# Designing a minibinder against KhpA

How can a small protein cover a nonpolar patch while accommodating the charges around it? This site on the RNA-binding protein KhpA presents helical leucine, valine and alanine side chains alongside acidic and basic ones, which are costly to strip of water without a partner.

Target sequence: MSDLHLEELIVSLVKPLVDHPDDVQVFKEENPERIMFRLSVNREDTGKIIGKKGRTARAIRSVVFAAGAQSSKKVQLEIAD

Starting binder: NSEIEAEEAGLSEEEKERRRELRVEAIERLAKVLKYMPEDKRLKAAFEEILVGMKIPPEEAKRRAKELLEIAENQ

Backbone model:
């Protein structure tokens, strides 16, 4: 099974939320216990992916967590400053 | 949709079409997640919030999230 689908999922969910979709990047960091995805967006778009009261970011994390439930490792998403 | 129209005011038709395609791809990816987890009620609320983030009005976001659940149930 491949975790490559999770990078594509994150990118696909975030691009329509932002004004600068070409600046959206996802970096994967992996060790034996976990896979960390680091989301980077244009600085002007940070608030758009967080959303009111953080609801948008929380929703994105929930979807990624659910999609990652089949992974043998713990899957986490970090939203970069 | 008036929020999308306002956000895209001043964009070329090519740029509007590109943004529309991004929204379609996101919705398709959300539907695929439901296939793995069709009974997770928390995902419906999460889909609604992501759709609202795309500037889809809340009532339409509820309807579209329900449609995604119906598609997943029908395989």
């Amino acid at each position: 099974m491949s975790d490559l689908h999770l990078e594509e999922l994150i990118v696909s969910l975030v691009k329509p939320l932002v004004d600068h979709p070409d600046d959206v990047q996802v970096f994967k960091e992996e060790n034996p216990e976990r896979i960390m995805f680091r989301l980077s967006v244009n600085r002007e778009d940070t608030g758009k992916i967080i959303g009111k009261k953080g609801r948008t970011a929380r929703a994105i994390r929930s979807v990624v967590f659910a999609a990652g439930a089949q992974s043998s490792k713990k899957v986490q998403l970090e939203i970069a400053d | 949709n008036s929020e999308i129209e306002a956000e895209e005011a001043g964009l070329s038709e090519e740029e509007k079409e590109r943004r529309r395609e991004l929204r379609v791809e996101a919705i398709e990816r959300l539907a695929k997640v439901l296939k793995y987890m069709p009974e997770d009620k928390r995902l419906k609320a999460a889909f609604e919030e992501i759709l609202v983030g795309m500037k889809i009005p809340p009532e339409e976001a509820k309807r579209r999230a329900k449609e995604l659940l119906e598609i997943a149930e029908n395989q």

All structures and binding effects described here come from computational prediction, not from experiments. Each round modifies the best design so far. Target residues are always labelled as such, and all others belong to the 75-residue binder.

## Helix 2 and its neighbours

Q: What does R23F+L30I+Y36T do along helix 2?

A: It is expected to reduce affinity greatly. L30 originally rests against target L13 and V63, while R23 and Y36 only graze the surface. No reliable complex emerges, so the responsible substitution is unknown.

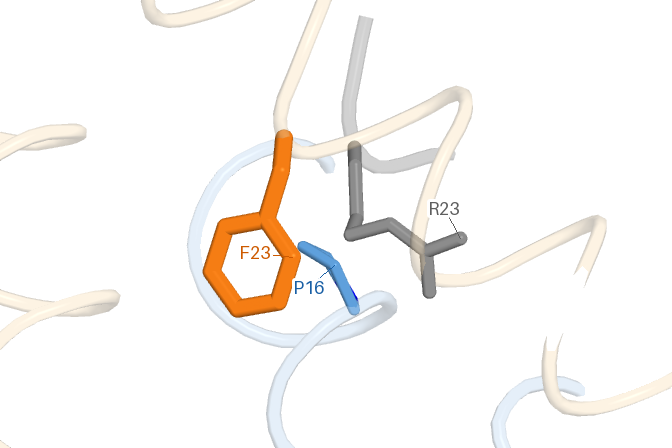
R23F near target P16, overlaid on the earlier pose, with the old side chain gray, the new one orange and the target blue. Here and below, any dashes link polar atoms that lie close in one sampled model; the description keeps to bonds found in a majority of the models.

Q: How does E25S+L30V+E49Q+G53Y fare?

A: A large reduction in affinity is expected, and the binder cannot be placed with confidence. E25 starts with a hydrogen bond to target S12, and E49 with a salt bridge to target R55. Shortening the first and neutralizing the second may weaken both links.

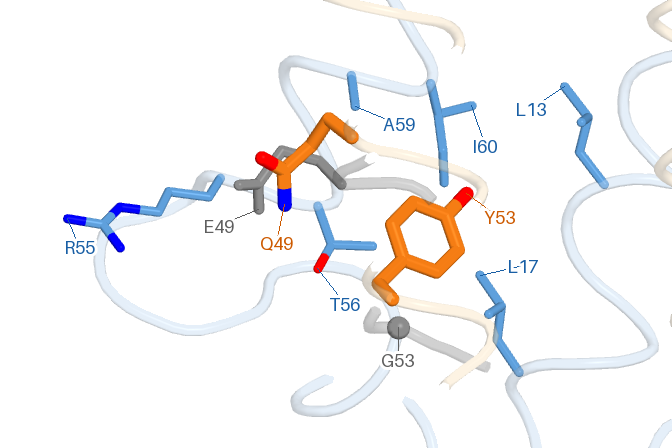
G53Y and E49Q with target residues including L17, R55, T56 and A59.

Q: What follows from E7A+L30M+D40S?

A: This set is expected to enhance affinity and is carried forward. E7A removes a helix 1 negative charge near target D19, plausibly easing repulsion. Flexible M30 keeps the contact with target L13 but not V63, and loop position 40 has no lasting contact either way.

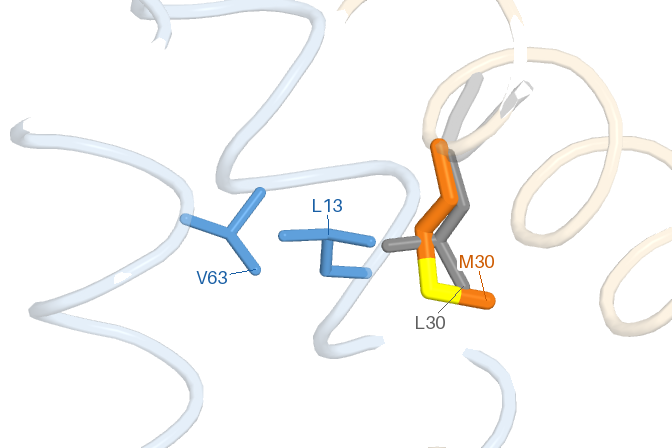
L30M beside target L13 and V63.

Q: What happens with L22D+M30E+F47V+M54K?

A: Expected affinity falls sharply, with no dependable pose. The original side chains cover target residues including P16, L13 and V63. Three become charged and the fourth shrinks, which probably suits this nonpolar surface poorly.

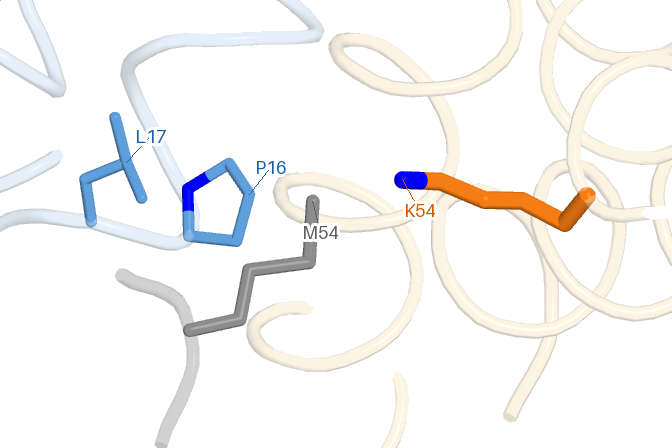
M54K near target P16 and L17, overlaid on the earlier pose.

Q: And K32E+V33I+E49F?

A: These substitutions are expected to reduce affinity severely. V33 fits among target L9, V63 and A67, and E49 lies along target R55 and A59. Larger side chains might crowd either spot, but the new complex is too uncertain to tell.

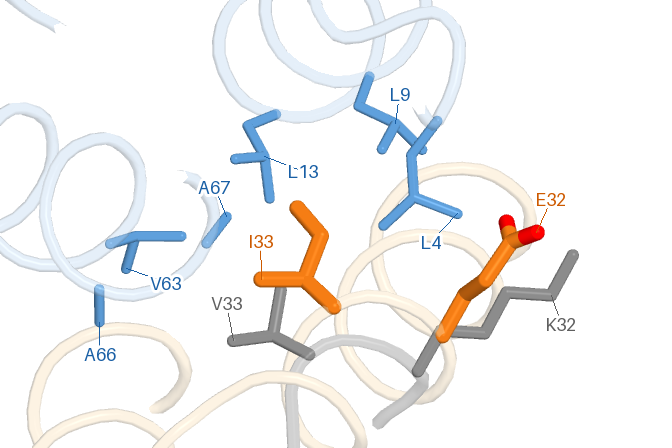
V33I and K32E with target residues including L4, L9, V63 and A67.

## Around target P16 and the outlying binder positions

Q: Where does R19A+R23E+M54I lead?

A: To much lower expected affinity and an unresolved pose. R19 forms a salt bridge and a backbone hydrogen bond with target D19, and alanine's side chain can make neither. R23 and M54 both lean on target P16, so that packing may suffer too.

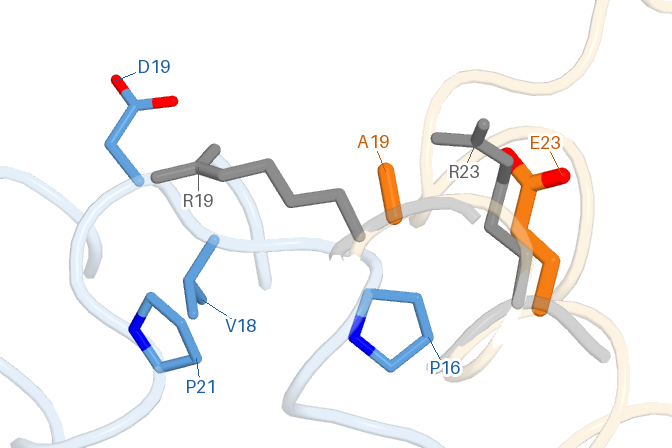
R19A and R23E near target P16, V18, D19 and P21, overlaid on the earlier pose.

Q: What is the effect of I27L+E49R+M54L?

A: It is expected to reduce affinity markedly. R49 still packs against the target but sets a positive charge beside target R55. Repulsion is a likely cause, since L54 retains target P16 and adds L17, while position 27 has no stable contact.

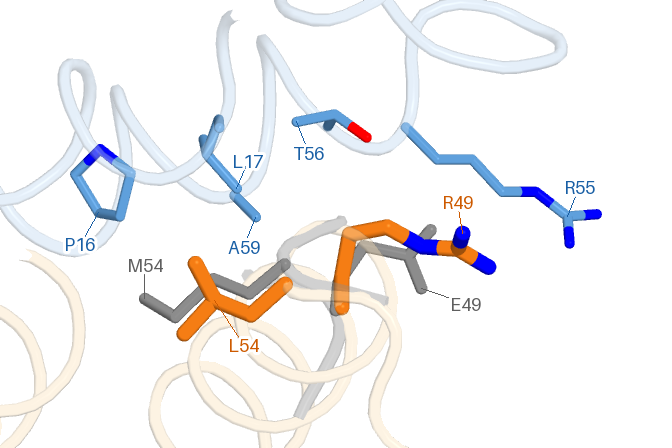
E49R and M54L with target P16, L17, R55, T56 and A59.

Q: How does the design respond to E13P+E21R+L51M?

A: Enhanced affinity is expected, making this the best design so far. None of these positions steadily touches the target before or after, and Y36 loses its contact with target Q70. The contacts do not explain the gain.

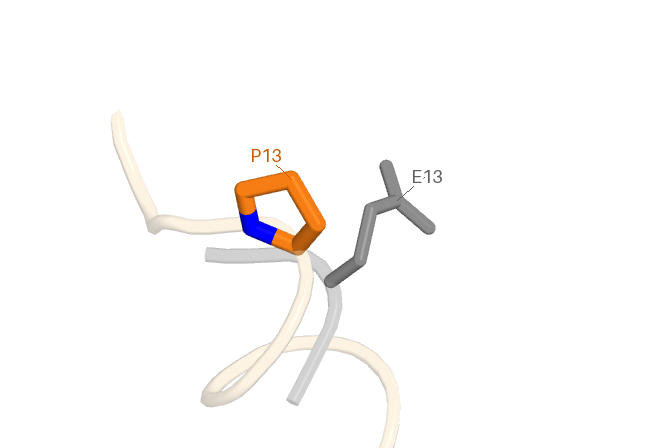
E13P, with no target residue close enough to draw.

## The ends of the contact helices

Q: What comes of S2E+M30L+M37L?

A: The combination is expected to reduce affinity. L30 regains target V63, but loop residue L37 reaches only target A66, where methionine also reaches A67, and Y36 loses target L4. Those losses may outweigh the added packing. Position 2 stays out of steady contact.

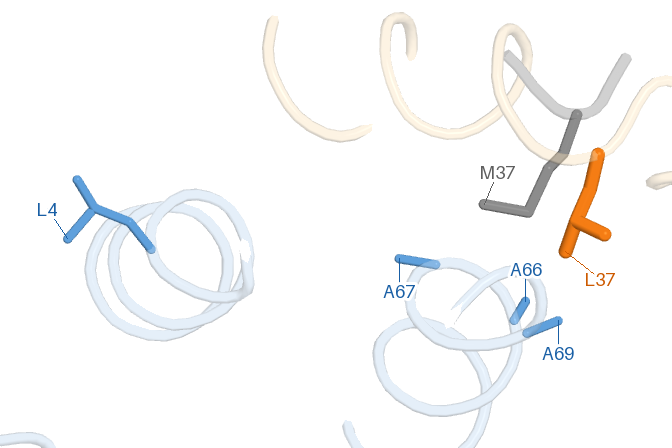
M37L near target L4, A66, A67 and A69.

Q: What about R18L+R29E+G53P?

A: Expected affinity drops steeply, and the binder sits differently. Two salt bridges disappear, from R18 to target D22 and from R29 to target E8. Glutamate could repel target E8, and proline may distort helix 3.

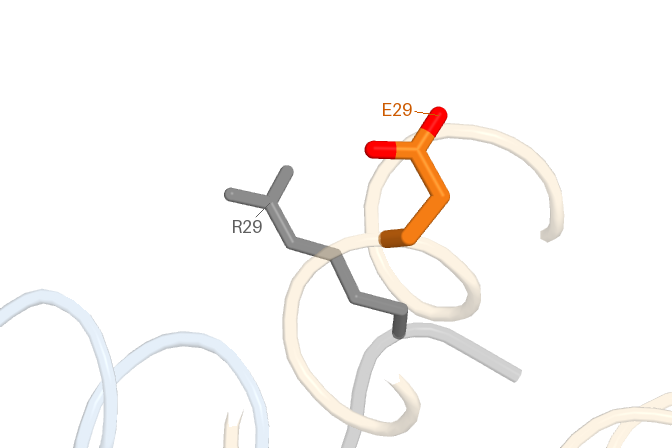
R29E, with the old binder overlaid on the new pose and no target residue close enough to draw.

Q: How does A26L+V33I+Y36Q turn out?

A: It is expected to reduce affinity substantially. L26 still meets target L13 and P16, but M30 and R23 lose their respective contacts there, and R29 loses its salt bridge. I33 trades target L9 for M1, and Q36 disengages. Extra bulk may be propping helix 2 away.

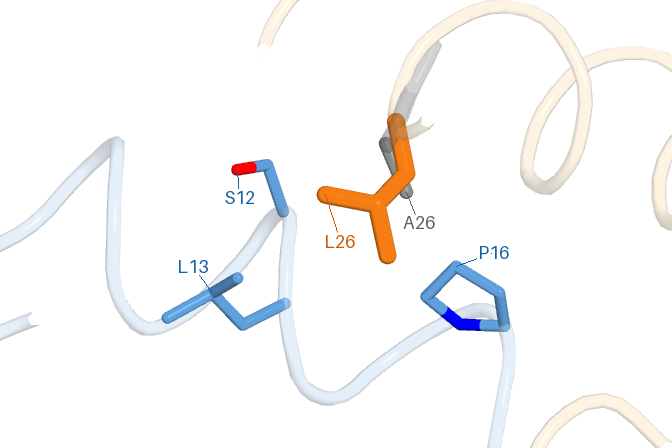
A26L beside target S12, L13 and P16.

## Position 22 and helix 3

Q: What does L22E+E49D+G53W bring?

A: A large expected loss of affinity, without a trustworthy pose. L22 lies against target K15, P16 and P21, and the two proline rings offer a carboxylate little. A shorter acid at 49 and a bulky ring at 53 could also contribute.

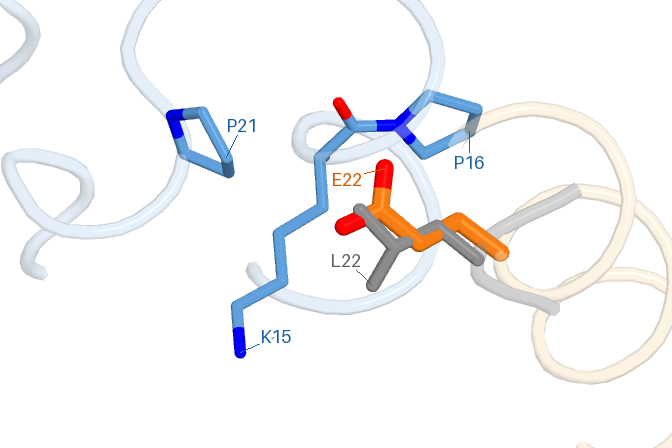
L22E with target K15, P16 and P21.

Q: What happens with two tryptophans, L22W+L43W?

A: They are expected to reduce affinity. W22 keeps leucine's three partners, whereas W43 exchanges target V63 for S62 while retaining A66. Losing that nonpolar contact may matter more than the new contacts made by R19 and Y36.

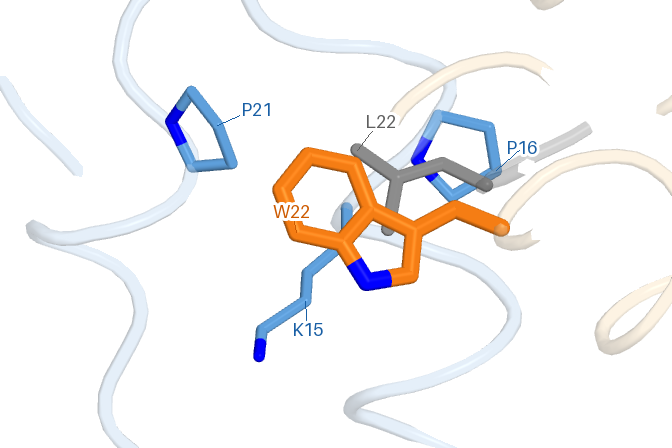
L22W against target K15, P16 and P21.

Q: How does M37L+E49F+M54L compare?

A: Affinity is expected to be far lower, and the pose shifts. F49 leaves target R55 and A59 for L13, L54 loses target P16, and L37 loses target A67. R19 also loses its backbone hydrogen bond. The phenyl ring may favor a nonpolar partner at the expense of the wider fit.

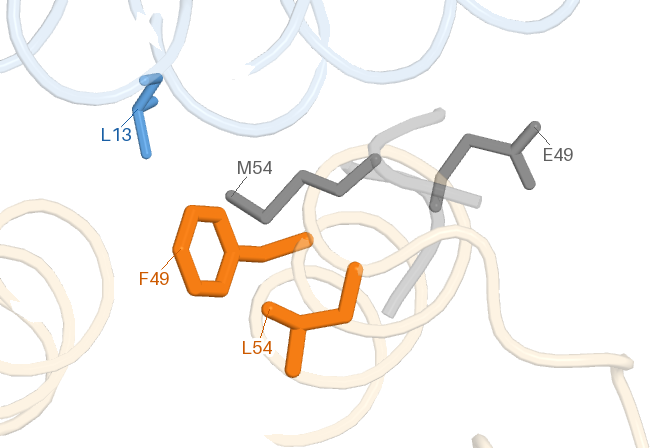
E49F and M54L with target L13, the old binder overlaid on the new pose.

## Along target S62 to A67

Q: What results from S2N+M37S?

A: This pair is expected to enhance affinity and is kept. Small, polar S37 only brushes target A66, which V33 now packs against, and N2 has no regular partner. A smaller loop residue may let helix 2 settle closer, though neither substitution is tried alone.

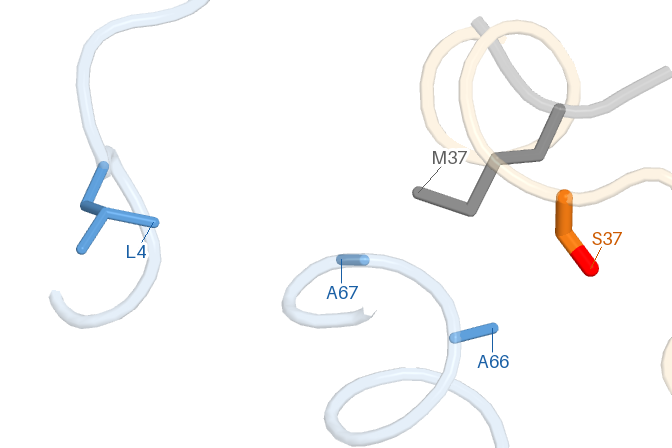
M37S near target L4, A66 and A67.

Q: What does K32E+L34A+R42E+E73R do?

A: Expected affinity rises, and all four are carried forward. On helix 3, E42 gains a hydrogen bond to target S62, where arginine has no steady contact, and Y36 picks up target A67. A carboxylate suits a serine hydroxyl, although the other three substitutions could help without touching the target.

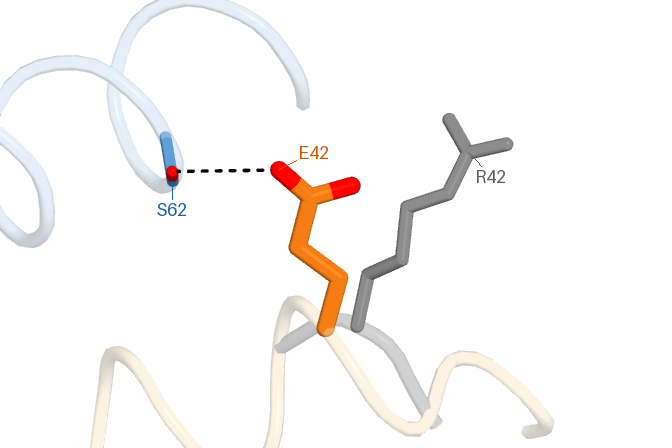
R42E beside target S62.

## The length of helix 2

Q: What follows from L22V+V33E?

A: It is expected to reduce affinity drastically, leaving no credible pose. V33 now nestles among target L9, V63, A66 and A67, where burying a charge is probably costly. Valine at 22 may also fall short of leucine's reach.

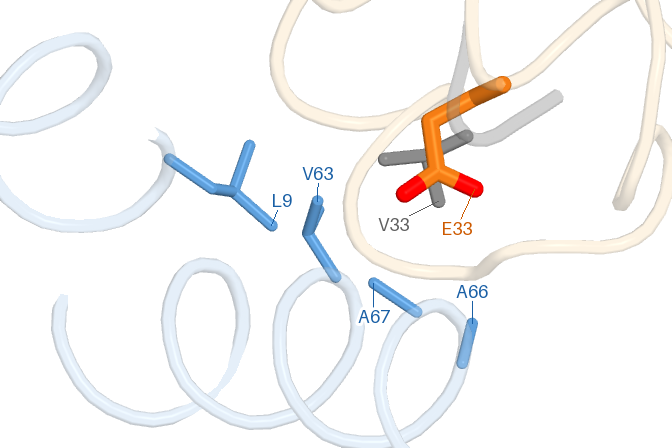
V33E near target L9, V63, A66 and A67, overlaid on the earlier pose.

Q: And R18A+L22K?

A: Much weaker binding is predicted, in a different orientation. R18A removes a like charge near target K15, but also the salt bridge to target D22. K22 retains none of leucine's packing, suggesting that positive charge is a poor fit here too.

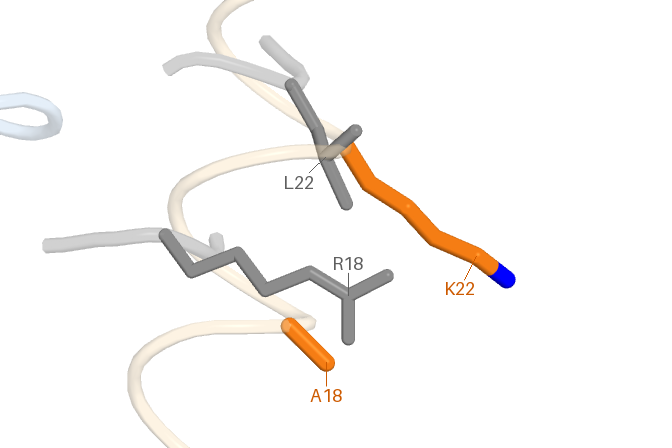
L22K and R18A, with the old binder overlaid on the new pose and no target residue close enough to draw.

Q: How does R29Q+E42S+G53D fare?

A: Expected affinity is essentially unchanged, so the set is not adopted. Q29 replaces the salt bridge to target E8 with a hydrogen bond. Hydrogen bonds to target S62 and S12 disappear, while D53 adds one to target T56. Gains and losses may cancel.

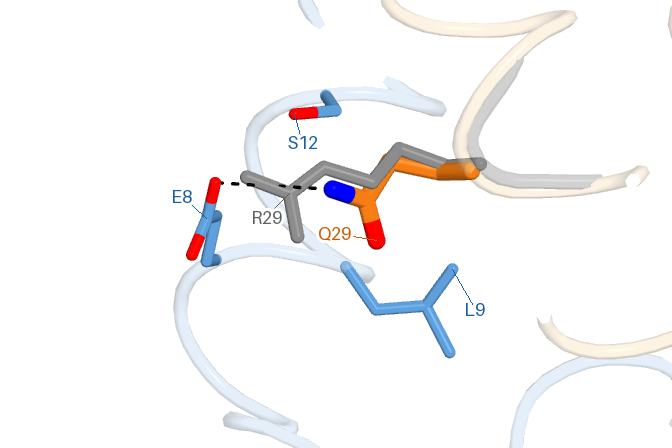
R29Q with target E8, L9 and S12.

## What the target asks of a binder

The best design overall comes from round 16 and is expected to have far higher affinity than the start. It carries S2N+E7A+E13P+E21R+L30M+K32E+L34A+M37S+D40S+R42E+L51M+E73R.

Final sequence: NNEIEAAEAGLSPEEKERRRRLRVEAIERMAEVAKYSPESKELKAAFEEIMVGMKIPPEEAKRRAKELLEIARNQ

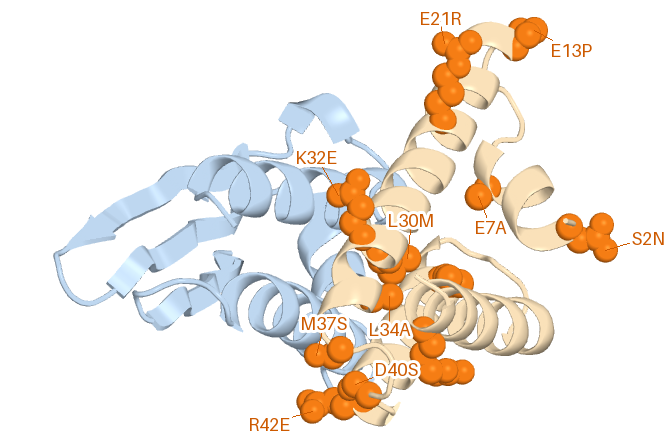
The final complex, with the target pale blue, the binder pale orange and side chains that differ from the start as orange spheres.

Because substitutions always come in groups, preferences at single positions are inferences. The predictions favor a closely fitted nonpolar centre. On helix 2, L22 and small A26 cover target P16, M30 meets target L13, and V33 sits among target L9, V63, A66 and A67. On helix 3, L43, A46, F47 and I50 cover the surface around target A59 and V63, and M54 reaches target P16.

Around that centre, the predictions favor complementary polar partners: R18 for target D22, R19 for target D19, R29 for target E8, E25 for target S12, E42 for target S62 and E49 for target R55. Serine appears to suit loop position 37, and glutamine at 29 seems tolerable. The predictions disfavor charge at 22, 30 or 33, extra bulk at 26, 33 or 43, replacement of E49 or M54, and like charges facing target E8, D19 or R55.